Redesigning a nanobody against bacterial single-stranded DNA-binding protein

The nanobody covered a set of β-strands and an adjoining loop on bacterial single-stranded DNA-binding protein, a surface where exposed hydrophobic side chains lay among charged ones. All structures and effects on binding described here were inferred by computation, not observed in experiments.

Target sequence: MGFFNKVVLLGNCTRNPEVRYVPGRDLAVAKFGLAVNRKQKDKEETMFIDIVAFGKLGEICGEYLTKGSPVLVEGRLSQNVWEQEGQKRSKHEVIAENIQLVSSRRDKGGDYSSGSDGGFSSGGSGSSDDFSEDDIPF

Starting nanobody sequence: EVKLVESGGGLVQPGGSLRLSCAASGSSETFRVSGWYRQTPGKQRDLVADINGADSTEYGDSVKGRFTISRDNTKNTVYLQMNSLKPEDTAVYYCYGLDLFFDFYWGQGTQVTVSS

Structure prediction before any mutation:
Amino acid sequence: MGFFNKVVLLGNCTRNPEVRYVPGRDLAVAKFGLAVNRKQKDKEETMFIDIVAFGKLGEICGEYLTKGSPVLVEGRLSQNVWEQEGQKRSKHEVIAENIQLVSSRRDKGGDYSSGSDGGFSSGGSGSSDDFSEDDIPF
Amino acid sequence: EVKLVESGGGLVQPGGSLRLSCAASGSSETFRVSGWYRQTPGKQRDLVADINGADSTEYGDSVKGRFTISRDNTKNTVYLQMNSLKPEDTAVYYCYGLDLFFDFYWGQGTQVTVSS
Repeated sequence: MGFFNKVVLLGNCTRNPEVRYVPGRDLAVAKFGLAVNRKQKDKEETMFIDIVAFGKLGEICGEYLTKGSPVLVEGRLSQNVWEQEGQKRSKHEVIAENIQLVSSRRDKGGDYSSGSDGGFSSGGSGSSDDFSEDDIPF
Repeated sequence: EVKLVESGGGLVQPGGSLRLSCAASGSSETFRVSGWYRQTPGKQRDLVADINGADSTEYGDSVKGRFTISRDNTKNTVYLQMNSLKPEDTAVYYCYGLDLFFDFYWGQGTQVTVSS
């Protein structure tokens, strides 16, 4: 049979990634939430979905992502099913296969490059000459 | 409430094969990482194999090429096919899993003995 399951999402982390290592080895498992916005005229929708990343990709998520970080996620959709108090519950999440760190002029997480801000222009990429920092790109 | 139940252990001659199974019982069905460790007499537990939600597998050096881990998500069961068994593979084999809530579980262990 032909099988295909692919998800591509661009959004912002809803929290700092939670990272665990399998005991006795260096396999990382990272989990974070992703807020994916959609705007249509007078309506704005946000979809929330959890992202799980394994191994080196999980380490990268834990090292470089924090709440608010913009990120592009490619992966597959996975459905988890379990029982709680006799009731079946289900939840979808994305198993990440690729993560792209999106450049941002926002608050940097930590002091990466530290060019972002001495209160002047500590921006990462996309230098804007006029420092109008009230804008929030979407 | 979640229990990992191993089966398939036993006595086998060198060069033989065994297939271990590990099924989750109780209410939780999905694990982010599932696999096997073993404890050889006189040694600490060592990784045998695991498989994660990205379908990546890892094997301990001493079993690579001889053992194969696989899983059936519809049955929430993990399998370890052990071929070309050697006396040094004699150990208690423990199934383990990391669940959706990042809780870690161990099975009770199943004895594998490779002896002529």

Residues are numbered sequentially along each chain, without an antibody numbering scheme. All three of the binder's complementarity-determining regions (CDRs) reached the target, as did part of its framework. Every mutation was in the binder, and each variant was made from and compared with the current lead, the best design up to that point.

1. Thr30Glu in CDR1 and Phe101Tyr in CDR3 altered residues that rested against target Asn80 and Trp82, respectively. The variant was predicted to bind worse, and the starting design remained the current lead. No reliable model of the complex emerged, so the effects of the added charge and the added hydroxyl could not be traced.

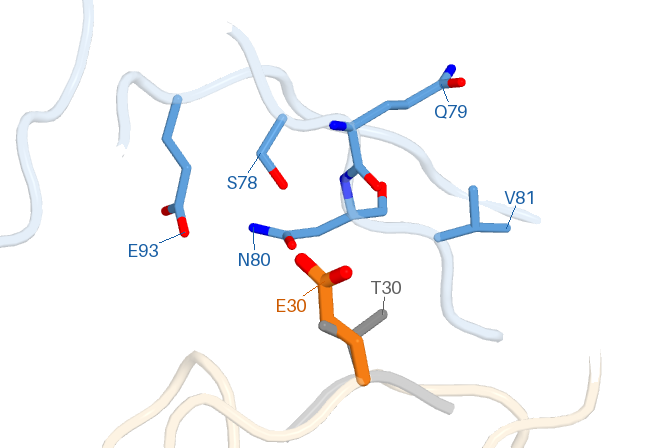
Thr30Glu laid onto the earlier pose near target Ser78, Asn80 and Glu93, with the old side chain gray, the new one orange and target residues blue. Only one of the repeated predictions is pictured each time, with dashes for its possible hydrogen bonds; a bond that most other predictions lack is treated as absent in the text.

2. Arg32Tyr in CDR1 was paired with Phe102Leu in CDR3. Arg32 had touched target Val29 and Phe54 and formed a salt bridge with Glu93, but lay near the like charge of Lys31; Phe102 had contacted target Glu18, Arg20 and Val29. Far superior by the score, this variant became the current lead. Tyr32 lay against target Val29, Val52 and Phe54 and both touched and hydrogen-bonded to Lys31 and Glu93. The backbones of binder Leu102 and Leu100 gained hydrogen bonds to target Arg20 and Lys31, respectively. A neutral ring with a polar tip plausibly suited this hydrophobic patch bordered by opposite charges, although Leu102 may have shared the credit.

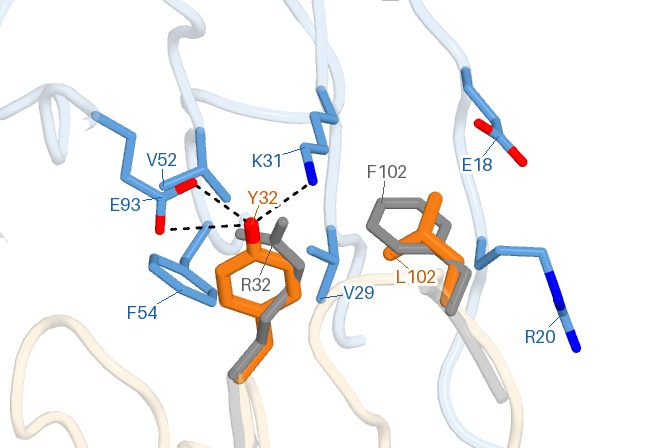
Arg32Tyr and Phe102Leu with target Glu18, Arg20, Lys31, Phe54 and Glu93.

3. Gly53Pro changed a CDR2 residue whose backbone hydrogen-bonded to target Arg76, while Tyr96Glu replaced a CDR3 ring lying against target Val22. Predicted binding was far worse, and the variant was discarded. It could not be placed with confidence. Proline may have distorted the loop, or glutamate may have been poorly tolerated beside a hydrophobic residue.

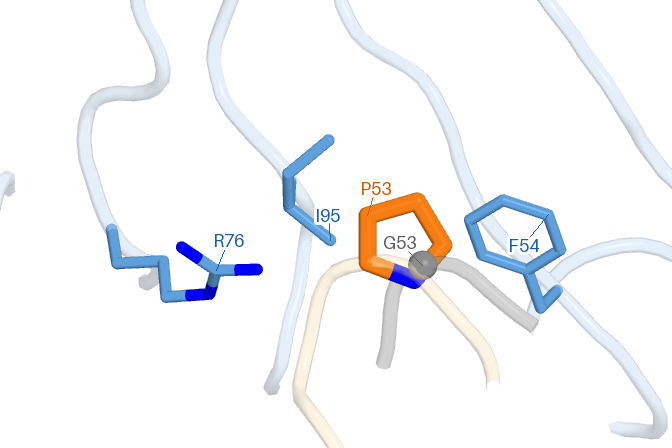
Gly53Pro with target Phe54, Arg76 and Ile95.

4. Leu98Lys and Leu100Phe both fell in CDR3. Leu98 had touched target Val29, and Leu100 had met target Asn80 while its backbone bonded to Lys31. The pair was far inferior by the score and was dropped. With no dependable structure, a buried lysine charge and crowding by the larger ring remained only possible explanations.

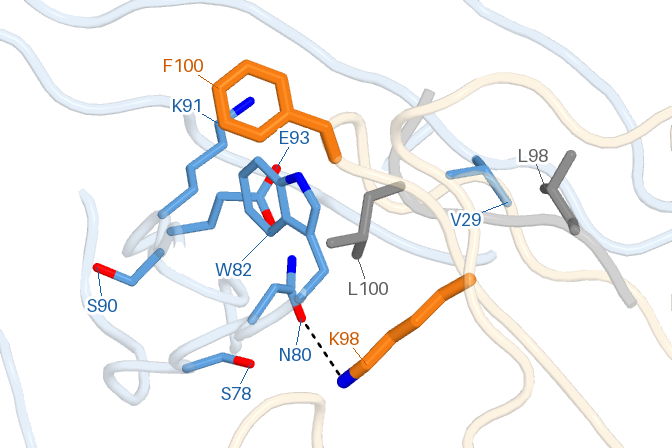
Leu98Lys and Leu100Phe with target Val29, Asn80, Trp82 and Glu93.

5. Thr30Ser trimmed a residue that grazed target Asn80, and Tyr32Phe removed the hydroxyl from the residue bonded to target Lys31 and Glu93. The variant was predicted to bind far worse, leaving the current lead in place. Its binding geometry was uncertain. Loss of the tyrosine's hydrogen bonds was a likely contributor, but the serine could also have mattered.

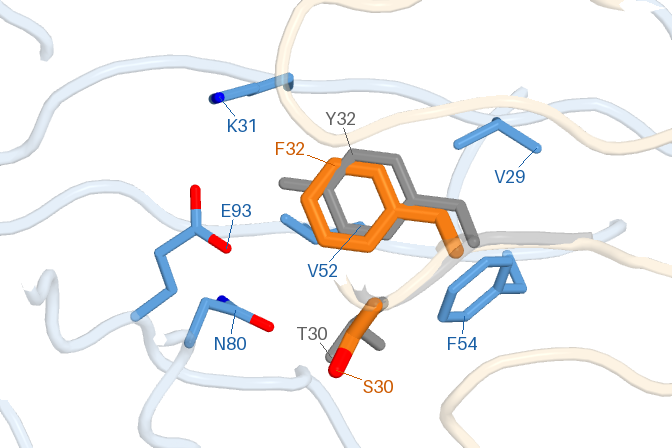
Thr30Ser and Tyr32Phe with target Lys31, Phe54, Asn80 and Glu93.

6. Tyr32Leu replaced the ring lying on target Val29, Val52 and Phe54, and Leu102Arg changed the residue beside target Glu18 and Arg20. This combination proved far inferior by the score and was rejected. No convincing complex was obtained. Leucine could not supply the tyrosine's side-chain hydrogen bonds, and the new arginine may have been repelled by target Arg20 despite the nearby glutamate.

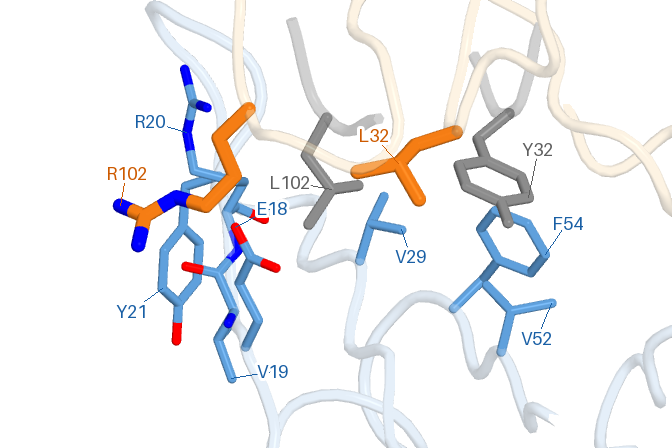
Tyr32Leu and Leu102Arg laid onto the earlier pose, with target Glu18, Arg20, Val52 and Phe54.

7. Thr30Arg, Thr57Ile and Leu100His were introduced together. Thr30 had brushed target Asn80, Thr57 in CDR2 had no lasting contact, and Leu100 had met target Asn80 and Lys31. The variant was predicted to bind better, and all three mutations passed into the current lead. Arg30 hydrogen-bonded to target Ser78, although it approached the positive Arg76. His100 kept the leucine's contacts and added target Trp82, while Ile57 found no steady partner. The new hydrogen bond or the contact between rings may have helped, but neither was tested alone.

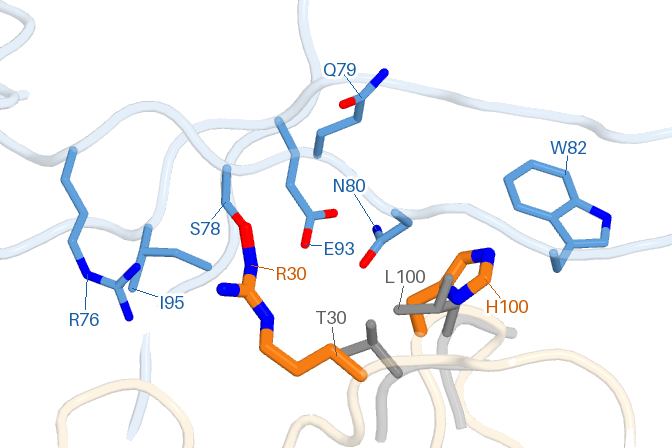
Thr30Arg and Leu100His with target Arg76, Ser78, Asn80 and Trp82.

8. Tyr32Asp and Gly53Glu put acids in place of the ring bonded to target Lys31 and Glu93 and the glycine bonded to target Arg76. By the score the variant was far inferior, and it was not kept. Asp32 formed a salt bridge with target Lys31 but lost Val29 and Val52 and lay near the negative Glu93. Glu53 added a salt bridge with target Arg76 and touched Phe54 and Ile95. Lost packing and charge repulsion at binder position 32 probably outweighed the new ion pairs.

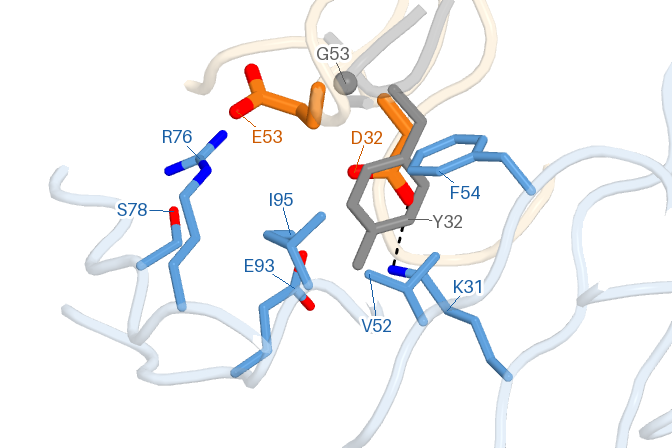
Tyr32Asp and Gly53Glu with target Lys31, Phe54, Arg76 and Glu93.

9. Ser28Thr altered a CDR1 residue at the fringe of target Trp82, and Phe104Asp replaced a CDR3 ring resting on target Val22 and Pro23. The variant was superior by the score and became the current lead. Asp104 formed a salt bridge with target Arg20, binder Tyr96 gained contact with target Pro23, and Thr28 only skimmed target Val81 and Trp82. Binder Arg30 lost its bond to target Ser78, and binder Val33 and Asp50 lost packing against target Leu27 and Arg25, respectively. The salt bridge seemed the likeliest benefit, although its effect was not isolated.

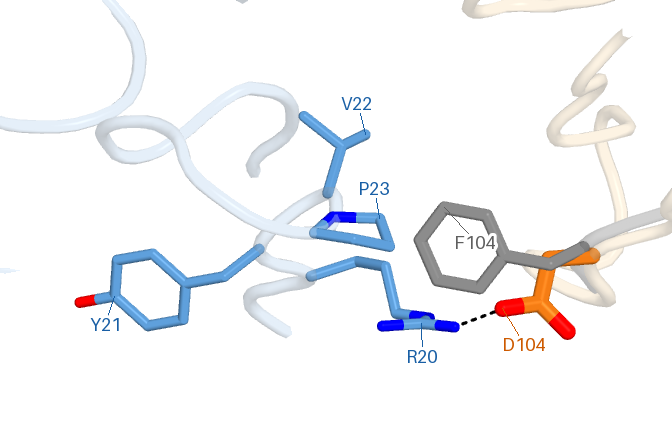
Phe104Asp with target Arg20, Val22 and Pro23.

10. Tyr32Phe was combined with Glu58Asp in CDR2. The tyrosine had bonded to target Lys31 and Glu93, and the glutamate had formed a salt bridge with target Arg25. Predicted binding was worse, so neither mutation was retained. Asp58 preserved the salt bridge, whereas Phe32 lost the hydrogen bonds and the contact with target Val29. Binder Tyr96 also parted from target Val22. These changes suggested that the hydroxyl mattered as well as the ring.

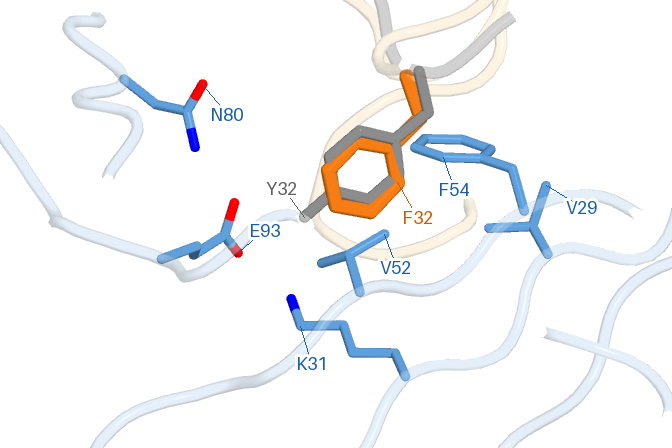
Tyr32Phe with target Val29, Lys31, Phe54 and Glu93.

11. Glu29Val changed a CDR1 residue lying against target Val81, and Asp103Glu lengthened a CDR3 residue with no stable contact. The variant was about equal by the score, and the current lead stood. Val29 lightly touched target Val81 and Trp82, and Glu103 still lacked a partner. Binder Asp50 regained packing with target Arg25, while binder Ser27 lost packing with target Glu83. Both mutated positions appeared tolerant.

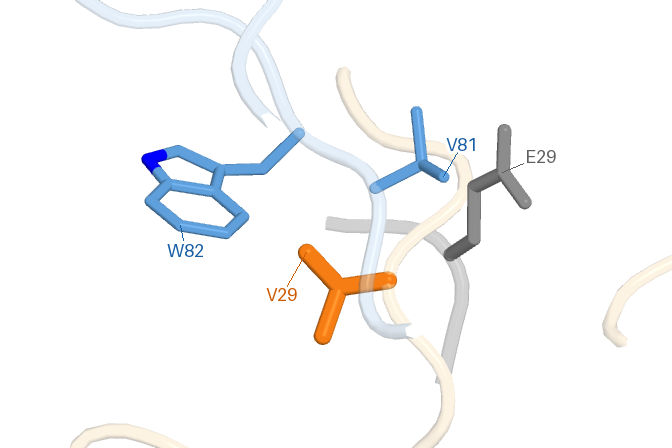
Glu29Val with target Val81 and Trp82.

12. Ser34Met enlarged a CDR1 residue without a steady target contact, and Ala54Leu enlarged a CDR2 residue touching target Phe54. The variant was predicted to bind worse and was set aside. Leu54 reached target Ile95 as well as Phe54, binder Asp50 settled against target Arg25, and Met34 made no lasting contact. These contacts did not explain the decline.

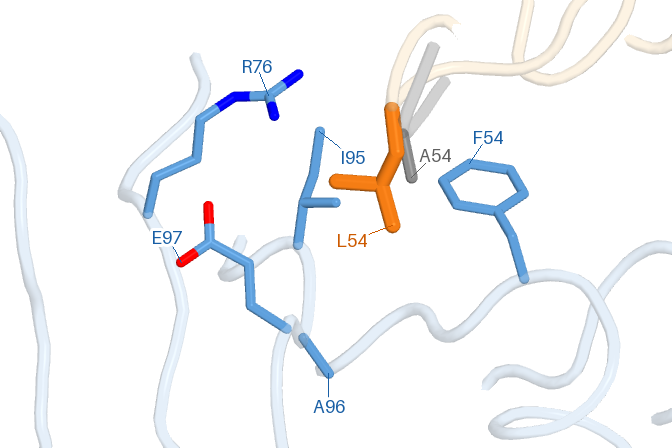
Ala54Leu with target Phe54, Arg76 and Ile95.

13. Glu29Val was joined by Asp50Thr and Gly53Ile, both in CDR2. Glu29 had met target Val81, Asp50 had grazed target Val22 and Arg25, and Gly53 had bonded to target Arg76. Predicted binding was essentially unchanged, and the current lead was kept. Ile53 preserved the backbone bond and added target Phe54 and Ile95, Val29 met target Trp82, and Thr50 brushed target Val22 and Leu27. Losses may have offset these gains, since binder Ser27, Tyr32 and Ala54 no longer packed against target Glu83, Val29 and Phe54, respectively.

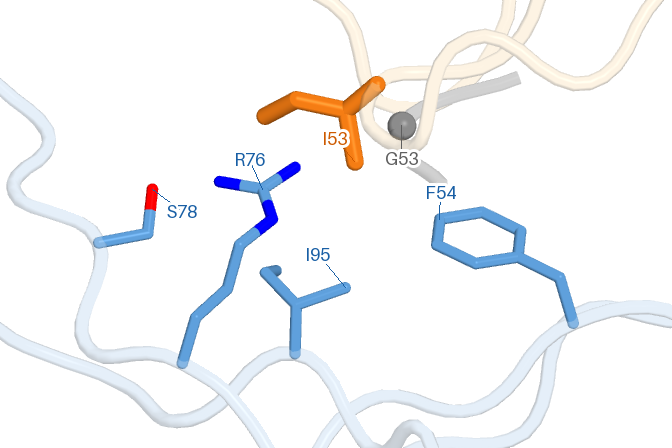
Gly53Ile with target Phe54, Arg76 and Ile95.

14. Val33Ala shortened a CDR1 side chain touching target Val22, and Gly53Tyr added a ring where the backbone bonded to target Arg76. The result was inferior by the score and was not carried forward. Tyr53 kept that bond, contacted target Phe54 and Ile95 and hydrogen-bonded to Ser78. However, Ala33 scarcely reached target Val22, and binder Ser27 and Glu29 lost packing with target Glu83 and Val81. A looser CDR1, caused by either mutation, may have cost more than the ring supplied.

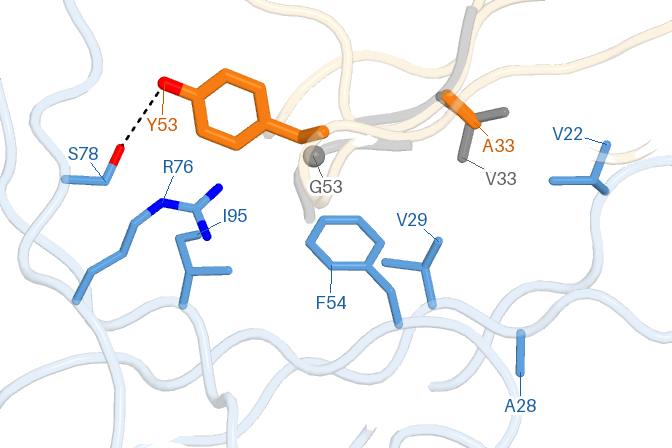
Val33Ala and Gly53Tyr with target Val22, Phe54, Ser78 and Ile95.

15. Tyr32Lys and Tyr96Ala removed two rings, one from the patch around target Phe54 and Lys31 and the other from target Val22 and Pro23. The variant was predicted to bind far worse and was discarded. No trustworthy arrangement was found. Repulsion from target Lys31 and the loss of aromatic packing at both sites were plausible causes.

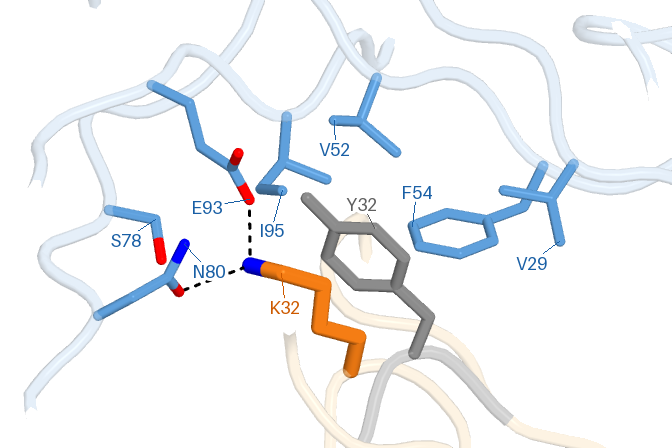
Tyr32Lys with target Val29, Val52, Phe54 and Glu93.

16. Tyr32His put a smaller ring at the position bonded to target Lys31 and Glu93, and Phe101Trp enlarged the ring touching target Trp82. The pair was inferior by the score, so the current lead remained. His32 kept target Val52, Phe54 and the bond to Glu93 but lost Val29 and Lys31, and Trp101 gained no new partner. Binder Ser27, Glu29 and Tyr96 also lost some packing. Histidine was perhaps too short to span the site, although tryptophan may have contributed.

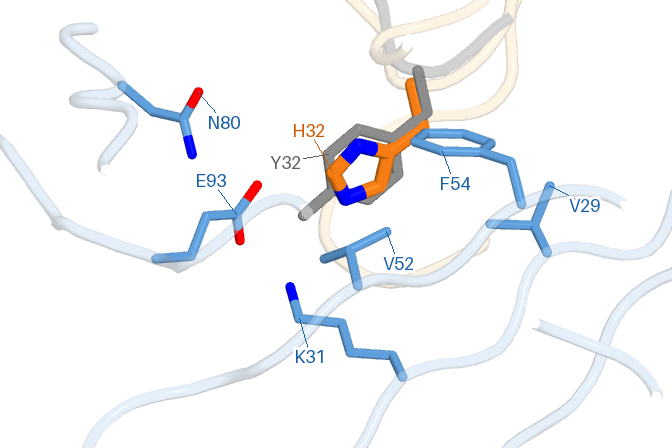
Tyr32His with target Lys31, Val52, Phe54 and Glu93.

17. Ser34Met was combined with Asp50Thr and Gly53Ile. Ser34 had lacked a steady partner, Asp50 had skimmed target Val22 and Arg25, and Gly53 had bonded to target Arg76. By the score the variant was roughly level with the current lead, which it did not replace. Ile53 kept the backbone bond and added target Phe54 and Ile95, while Met34 and Thr50 made no stable contact. Binder Arg30 regained its bond to target Ser78, and binder Glu58 lost packing with target Arg25. The apparent tolerance of Met34 here hinted that Ala54Leu had been the liability in variant 12.

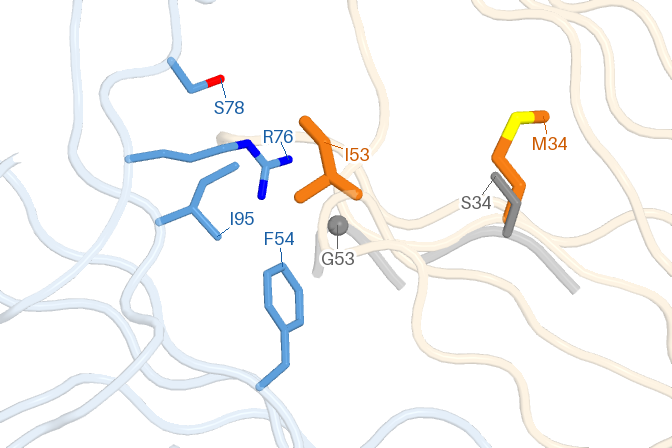
Gly53Ile and Ser34Met with target Phe54, Arg76, Ser78 and Ile95.

The best design overall was variant 9, which carried Ser28Thr, Thr30Arg, Arg32Tyr, Thr57Ile, Leu100His, Phe102Leu and Phe104Asp. It was predicted to bind far better than the starting nanobody, and its interface was modelled with confidence.

Final nanobody sequence: EVKLVESGGGLVQPGGSLRLSCAASGSTERFYVSGWYRQTPGKQRDLVADINGADSIEYGDSVKGRFTISRDNTKNTVYLQMNSLKPEDTAVYYCYGLDHFLDDYWGQGTQVTVSS

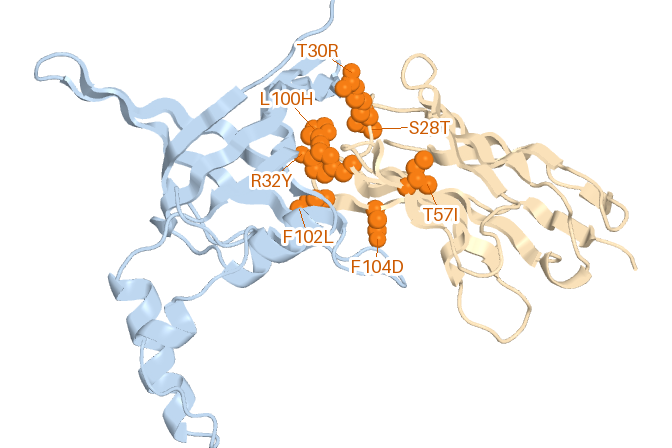
The whole final complex, with the target pale blue, the binder pale orange and side chains that differ from the start shown as orange spheres.

The predictions most consistently favored tyrosine at binder position 32, where it covered target Val29, Val52 and Phe54 and hydrogen-bonded to Lys31 and Glu93. Every variant that replaced it was inferior by the score, although each also carried another mutation. In CDR3, the favored combination placed Leu98 and Leu102 around target Val29, the rings of His100 and Phe101 against target Trp82, and an acid at position 104 opposite target Arg20. Binder Val33, Tyr96 and the framework residues Tyr37 and Trp106 supplied hydrophobic surface for the target loop at Val22 and Pro23, while an acid at binder position 58 paired with target Arg25. Backbone hydrogen bonds tied binder Ser27, Gly53 and His100 to target Glu83, Arg76 and Lys31, respectively.

The predictions disfavored variants that put charge at binder positions 32, 96 or 98, shrank Val33 or Tyr96 to alanine, or introduced proline at position 53. Extra bulk at binder positions 53 and 54 reached target Ile95, but no variant carrying it was predicted to bind better. Overall, the predictions favored uncharged side chains over the target's hydrophobic patches, with polar groups placed to meet the charges beside them.